The starting design is an 89-residue minibinder modelled against a DUF2147 domain-containing protein from Burkholderiales, whose sequence here may be just one domain. Every structure and every effect on binding described below comes from computation, and none has been measured.

Target: MRKLLAVLALTVAPTCAFSQVPGCLVGRWKSDEALTLADMRKHPEVTERAKALFENRFFGRLILIFGSRHIGSYFEDEQGRADLSFDEVRVVESGSNWATLRSRLLGVEHLQRWGCENGRIYAVITKWEFREYFSPLP

Starting design: MKIKTNLPPKDLKKAAKEVLKAYKEYKKAAKKDKGEAPFDELVEKLEKVFDKYGLPPAVVALVYLAMKSADDAVNLLDALDKYEEIKKQ

The two are predicted to dock like this:
Amino acid sequence: MRKLLAVLALTVAPTCAFSQVPGCLVGRWKSDEALTLADMRKHPEVTERAKALFENRFFGRLILIFGSRHIGSYFEDEQGRADLSFDEVRVVESGSNWATLRSRLLGVEHLQRWGCENGRIYAVITKWEFREYFSPLP
Amino acid sequence: MKIKTNLPPKDLKKAAKEVLKAYKEYKKAAKKDKGEAPFDELVEKLEKVFDKYGLPPAVVALVYLAMKSADDAVNLLDALDKYEEIKKQ
């Protein structure tokens, strides 16, 4: 008489190891108002209210400290480094010069597309697909 | 960035906190529901904040300074535009 072995197969979902941020994003960066506004102006869907806000010194003051697993940020002219915050970053998808990154900022989850271009980096502003450019800092 | 307001700093900080709370709730709801209901609820919550404190643009600027995110500022700006559209009716 043969007993049927009723083994519950425990399925262990493999947990992918965290990928690191692409090397071209790693560094210290400052928001570049002139390049950002030039790119924004190529996008006719950007509303007049948004243009008025963005053209009133909205860009150009954010500093990023981009690591392989964390991103730090602060505004240059407010509390300065006293406002520095670091958040863990996870790679959702990436290539050699771009990444979709997930992070949490003040309890809000962000899914943000980043890219590298000519020694700069950019973040894609999702609604209108224009780019906030950041230029390197020493 | 220029923040133009007559509000006392304490009231401006309170308004920004209330907007941030409403925005966090919106982001959670929008992950579950891709329709317009989460955004409409955000606008309803923001109506109460904006009516109470009377200053929509300064609050968006303050939330941007706290969150350091242009994407989230754009979302709040959309909610502000909807609020002002409703108020004109």

The binder's fourth helix lies along the target's F54, F58, F59 and I125 to W128, and its acidic D78, D81 and E84 pair with target K127 and R49. The third helix and the following loop cover target F75, while the first helix reaches target L106, V108 and E109. Each variant makes its replacements in the incumbent, the best design so far, and is compared with it.

What happens when the binder carries K24R/V74R? It is predicted to bind much more weakly, and no reliable pose emerges. In the incumbent, K24 hydrogen-bonds to the backbone of target L106 and touches L106 and V108, while V74 nestles against target F54, K127 and W128. A long, charged arginine probably suits that largely aromatic site poorly, but the two replacements cannot be separated.

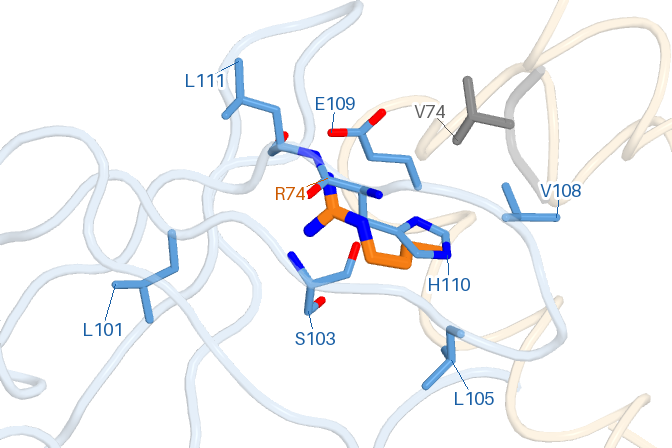
V74R is overlaid on the earlier pose near target L105, V108, E109 and H110, with the old side chain gray, the new one orange and target residues blue. In every panel, a dashed line is a polar contact in that particular model; the description keeps to bonds found in a majority of the models.

How does L65Y/L77F fare? This variant is expected to be a far weaker binder, with no dependable placement on the target. L65 had rested against target F75 and E78, and L77 against target R49, A50 and L53. Rigid rings may not fit where the leucines did, although either replacement could be responsible.

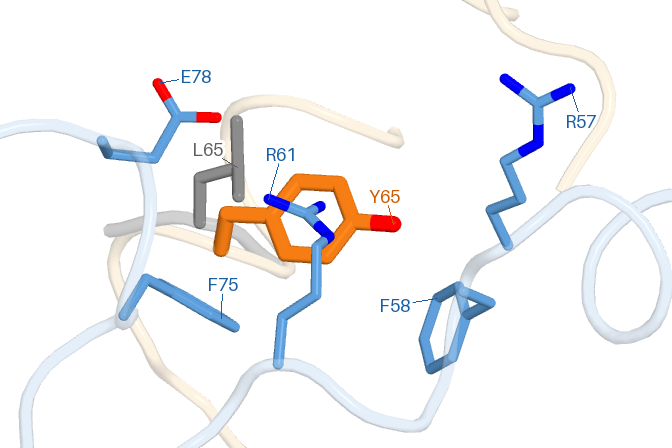
L65Y is overlaid on the earlier pose beside target F58, R61, F75 and E78.

What does A70P do? Predicted binding is greatly reduced, and the complex has no convincing arrangement. The small A70, at the start of the fourth helix, lies against target F58 and F59. Proline adds a ring and restricts the backbone, which may disturb this close approach.

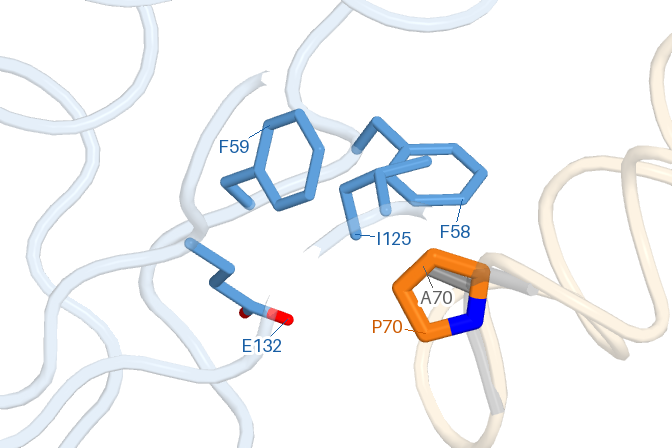
A70P is shown with target F58, F59, I125 and E132.

What follows from M1R/L77K? The variant is predicted to bind more weakly, and it adopts a different pose. M1 had touched target F58 and shared a backbone hydrogen bond with target R57, while L77 met target R49, A50 and L53. Neither new residue holds a steady contact. Both put a positive charge near a target arginine in place of a nonpolar side chain, a plausible cost in either location.

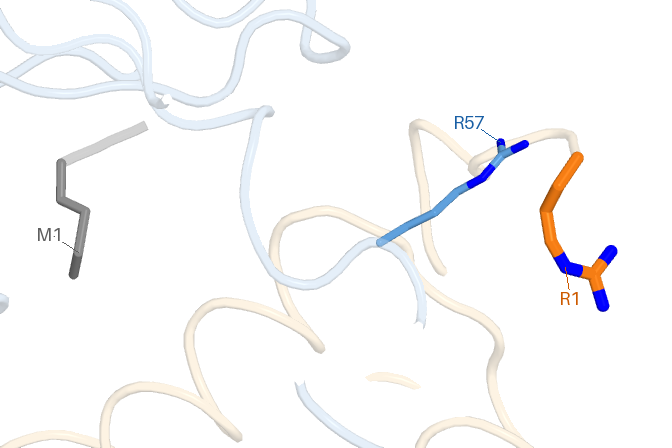
M1R is shown near target R57, with the old binder overlaid on the new pose.

How does the binder respond to E84Y? Predicted binding is reduced. E84 forms a salt bridge with target R49, whereas tyrosine only leans against that arginine, and binder L77 loses its own contact with R49. The negative charge seems to offer something that a neutral ring cannot.

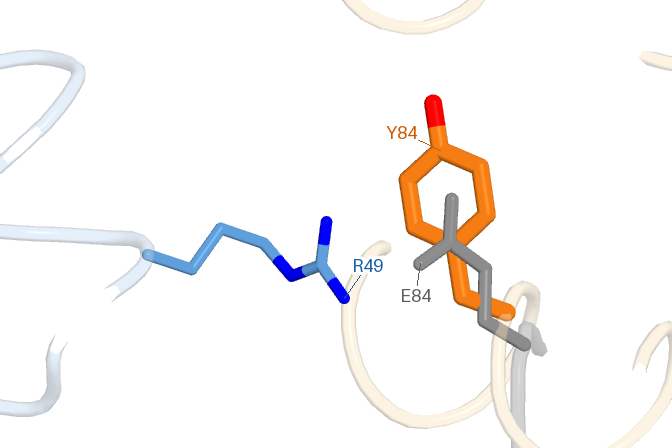
E84Y is shown beside target R49.

What is the effect of D71F/V74A? A much weaker binder is expected, and its position on the target is uncertain. D71 had touched target I125 and T126, hydrogen-bonding to both the backbone and side chain of T126. Phenylalanine's side chain cannot make such bonds, and alanine offers less than valine to target F54, K127 and W128. Either loss could matter.

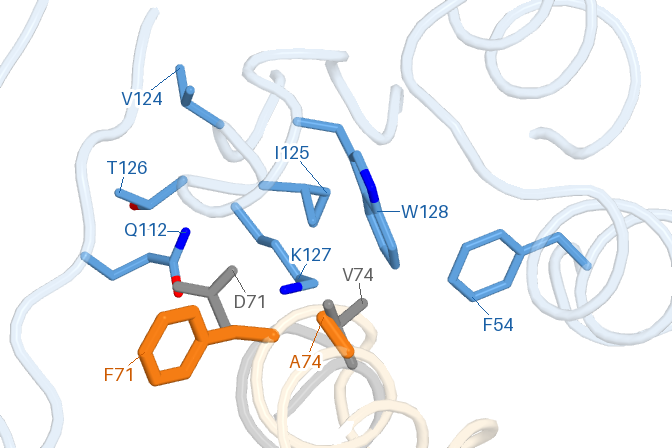
D71F/V74A is shown with target F54, I125, T126, K127 and W128.

Where does K2W/D72H lead? Predicted binding falls sharply, and the pose shifts. K2 only grazed target N56, and tryptophan finds no lasting partner. D72's hydrogen bond to target H110 becomes a simple contact with histidine. Binder Y64 and L65 now reach target L105, and L65 also meets V108, but the salt bridge from binder K31 to target E109 disappears, as do the contacts of binder K27 with target V108 and binder K68 with target L62. The new contacts apparently do not make up for the old.

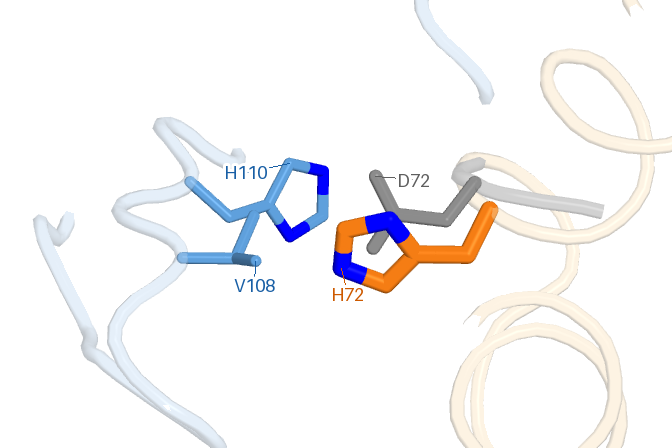
D72H is shown with target V108 and H110.

What about E84I? This variant is predicted to bind far more weakly. The salt bridge to target R49 is gone, and isoleucine makes no consistent target contact. Together with E84Y, this suggests that the position needs its charge, and tyrosine's remaining contact with R49 may explain its smaller penalty.

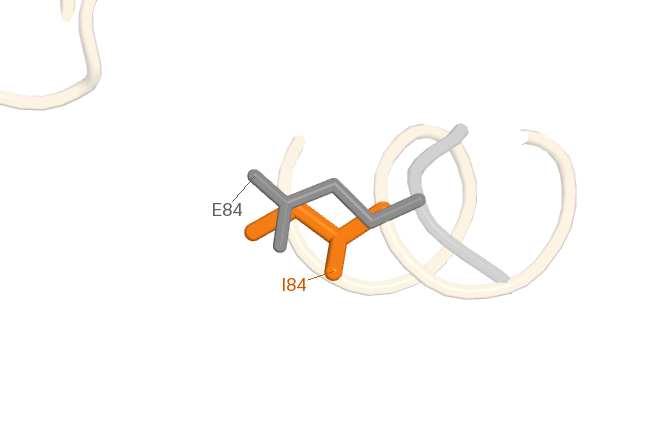
E84I is shown with the old binder overlaid on the new pose and no target residue close enough to draw.

How does K24Q compare with the incumbent? It is expected to be a weaker binder. Glutamine keeps the hydrogen bond to the backbone of target L106 and the contact with target V108, but no longer packs against L106. Lysine's longer hydrocarbon stem, or its charge, may therefore contribute something beyond the hydrogen bond.

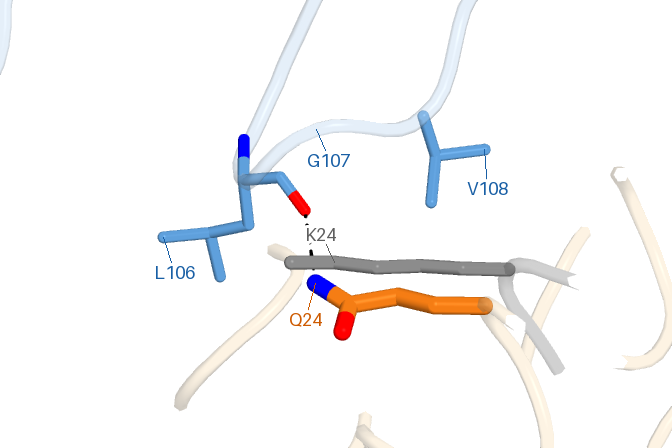
K24Q is shown with target L106, G107 and V108.

What comes of Y64F? The variant is predicted to bind more tightly and becomes the incumbent. Y64 lay against target F58 and F75, whereas F64 meets target L53. The only chemical difference is the missing hydroxyl, which perhaps lets the ring settle against a nonpolar surface without a polar group to satisfy. Later variants build on F64.

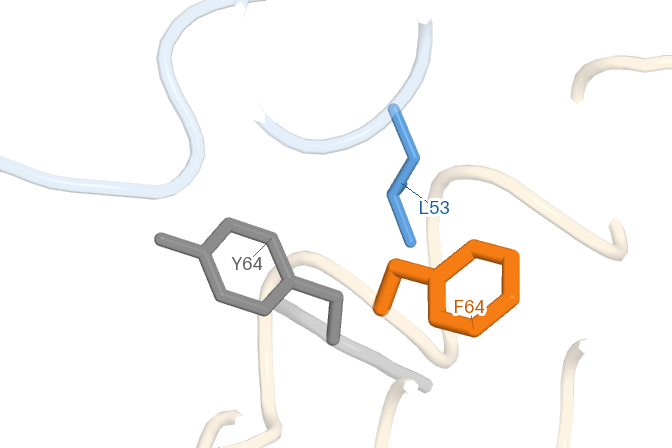
Y64F is shown beside target L53, with the old binder overlaid on the new pose.

How does Y23F/A70E turn out? Predicted binding is greatly reduced, with no trustworthy pose. In the new incumbent, Y23 touches target L106, and A70 is surrounded by target F54, F58, F59 and I125. Forcing a larger, charged glutamate into that hydrophobic cluster is the likelier problem, though the loss of Y23's hydroxyl is not tested separately.

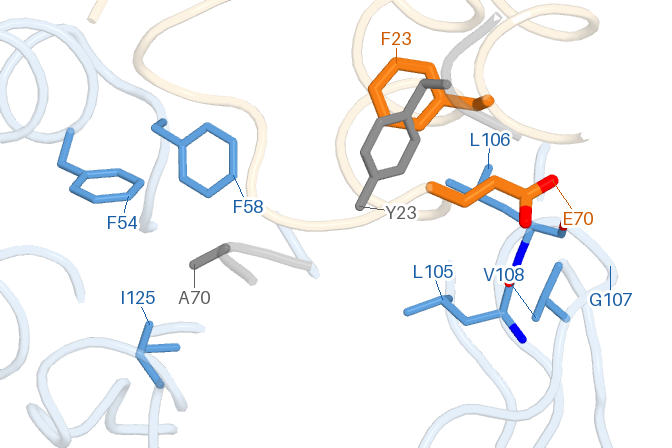
Y23F/A70E is overlaid on the earlier pose near target F54, F58, L106 and I125.

What does V74Y do to the interface? The result is expected to be a much weaker binder. Tyrosine still touches target K127 and W128 but loses valine's contact with target F54. The site seems shaped for a compact aliphatic side chain, and a long ring may be unable to sit among all three residues.

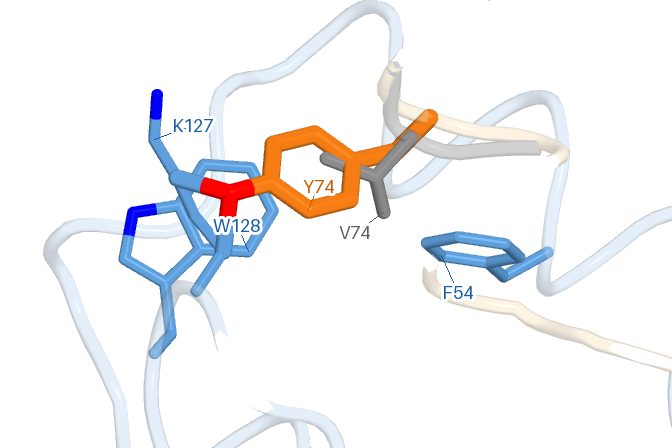
V74Y is shown with target F54, K127 and W128.

What is the outcome of A66H? Predicted binding is essentially unchanged, and the incumbent stays. Alanine and histidine both just brush target F75, although binder D71 loses its contact with target I125. Position 66 appears peripheral enough to take a larger side chain without profiting from it.

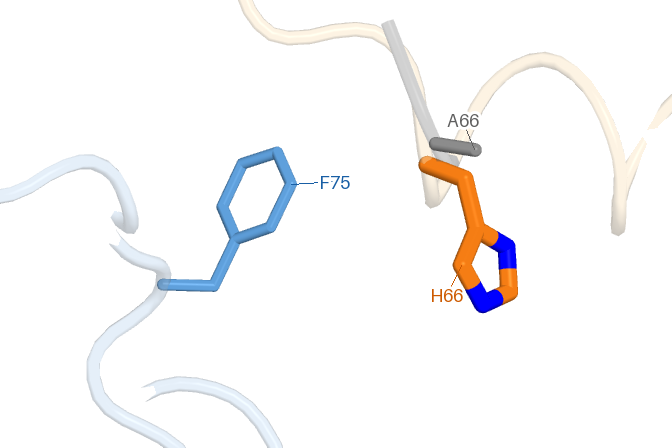
A66H is shown beside target F75.

How do A70P/V74I behave together? The variant is predicted to bind much more weakly. P70 retains contacts with target F54, F58, F59 and I125, and I74 with target F54, K127 and W128. Binder K68 gains a contact with target L105 and binder D71 a hydrogen bond to the backbone of target K127, while binder L65 loses its backbone hydrogen bond to target R61. These contacts do not explain so large a drop, but the earlier A70P result casts suspicion on proline.

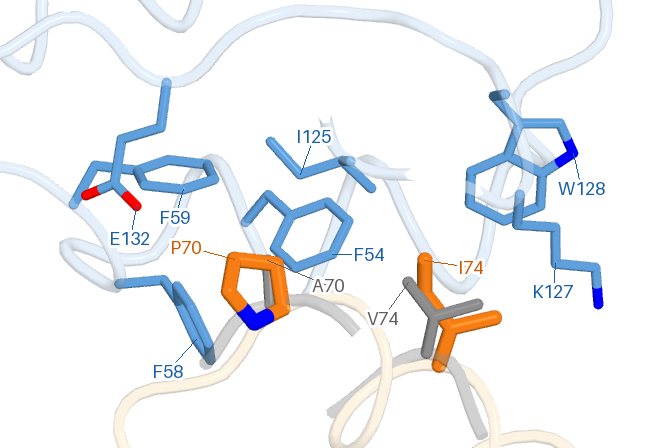
A70P/V74I is shown with target F54, F58, F59, I125, K127 and W128.

What results from K24E/F64Y? Predicted binding is far weaker, and no credible pose is found. In this incumbent, K24 only skims target L106 and V108, while F64 touches target L53. Restoring tyrosine undoes an earlier predicted gain, and glutamate reverses the charge at a position where even glutamine was unfavorable, so both may contribute.

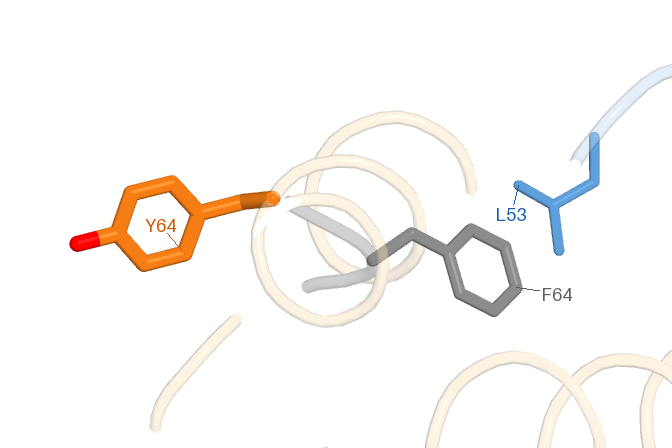
F64Y is overlaid on the earlier pose beside target L53.

How does L65Q/V74I perform? Predicted binding is improved, and this variant becomes the incumbent, carrying both replacements forward with F64. Q65 keeps the backbone hydrogen bond that L65 made to target R61. I74 meets target F54, K127 and W128 as valine did, and its extra carbon may fill the site more fully. Binder A70 loses contact with target F58, while binder D71 gains a hydrogen bond to the backbone of target K127. That bond also appeared in the other variant containing I74, but neither replacement is tested alone, so the credit stays shared.

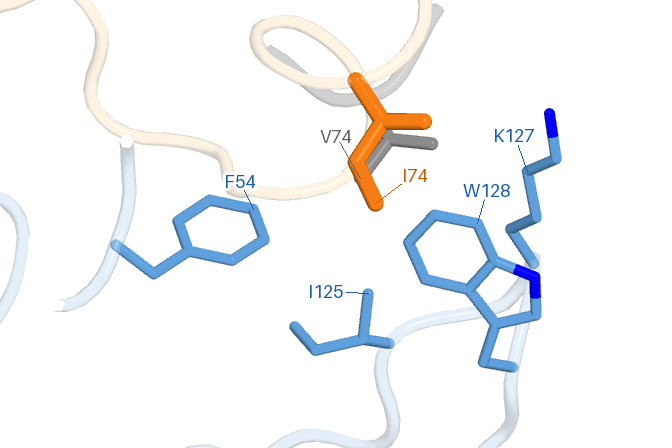
V74I is shown with target F54, I125, K127 and W128.

What happens with D78E/D81E? Predicted binding stays about the same, so the incumbent is kept. E78 preserves the salt bridge to target K127. E81 still touches target R49 but lacks aspartate's salt bridge, and binder K27 loses a hydrogen bond to the backbone of target L105. Longer acids seem tolerable here, perhaps because the charges facing the target are conserved.

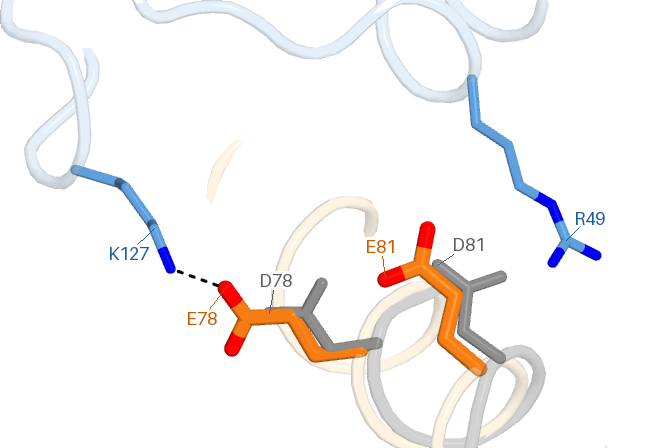
D78E/D81E is shown with target R49 and K127.

What does S69E/D81N bring? This variant is expected to be a far weaker binder, and it has no well-defined pose. S69 lay at the fringe of target F58 and L105, while D81 touched target R49 and formed a salt bridge with it. Glutamate adds charge near hydrophobic residues, and asparagine removes charge near the arginine. Since the previous variant lost that salt bridge at no clear net cost, its loss alone may not explain the drop.

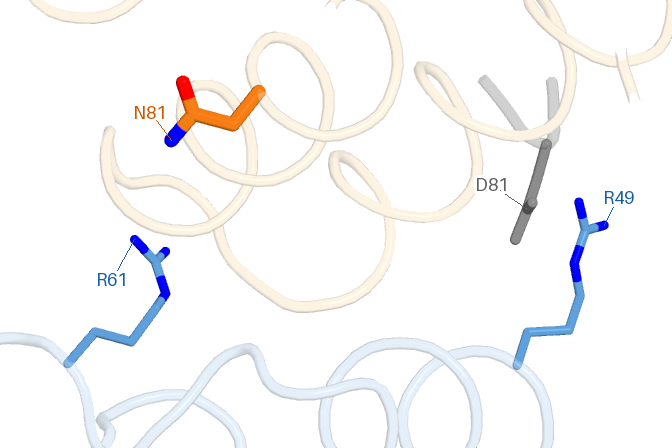
D81N is overlaid on the earlier pose near target R49 and R61.

The best design overall carries Y64F/L65Q/V74I. It is predicted to bind much more tightly than the starting design, and its interface is modelled with confidence.

Final design: MKIKTNLPPKDLKKAAKEVLKAYKEYKKAAKKDKGEAPFDELVEKLEKVFDKYGLPPAVVALVFQAMKSADDAINLLDALDKYEEIKKQ

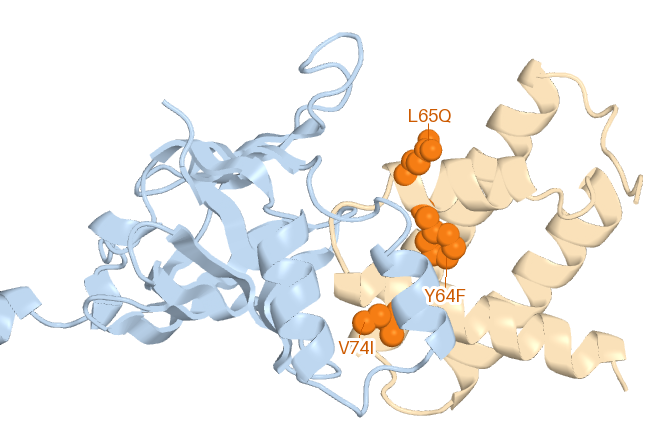
The whole final complex is shown with the target pale blue, the binder pale orange and the side chains that differ from the start as orange spheres.

Against this target, the predictions favor a closely fitted nonpolar center on the binder's fourth helix. That means alanine at 70 against target F54, F59 and I125, a compact branched residue at 74 against target F54, K127 and W128, and leucine at 77 beside target R49 and A50. On the third helix, phenylalanine is preferred to tyrosine at 64, next to target L53. Glutamine at 65 is supported only in combination with isoleucine at 74.

Around that center, the favored design keeps D71 hydrogen-bonded to target T126 and K127, an acid at 78 facing target K127, and acids at 81 and especially 84 facing target R49. On the first helix, lysine is favored at 24 beside target L106. Binder K68, bonded to target S73, D83 and S85, and binder K31, paired with target E109, also support the modelled interface, though neither was replaced. The predictions argue most directly against proline at 70, a bulky ring at 74 and an uncharged residue at 84. On the less certain evidence of paired replacements, they also discourage placing charges at 70, 74 or 77.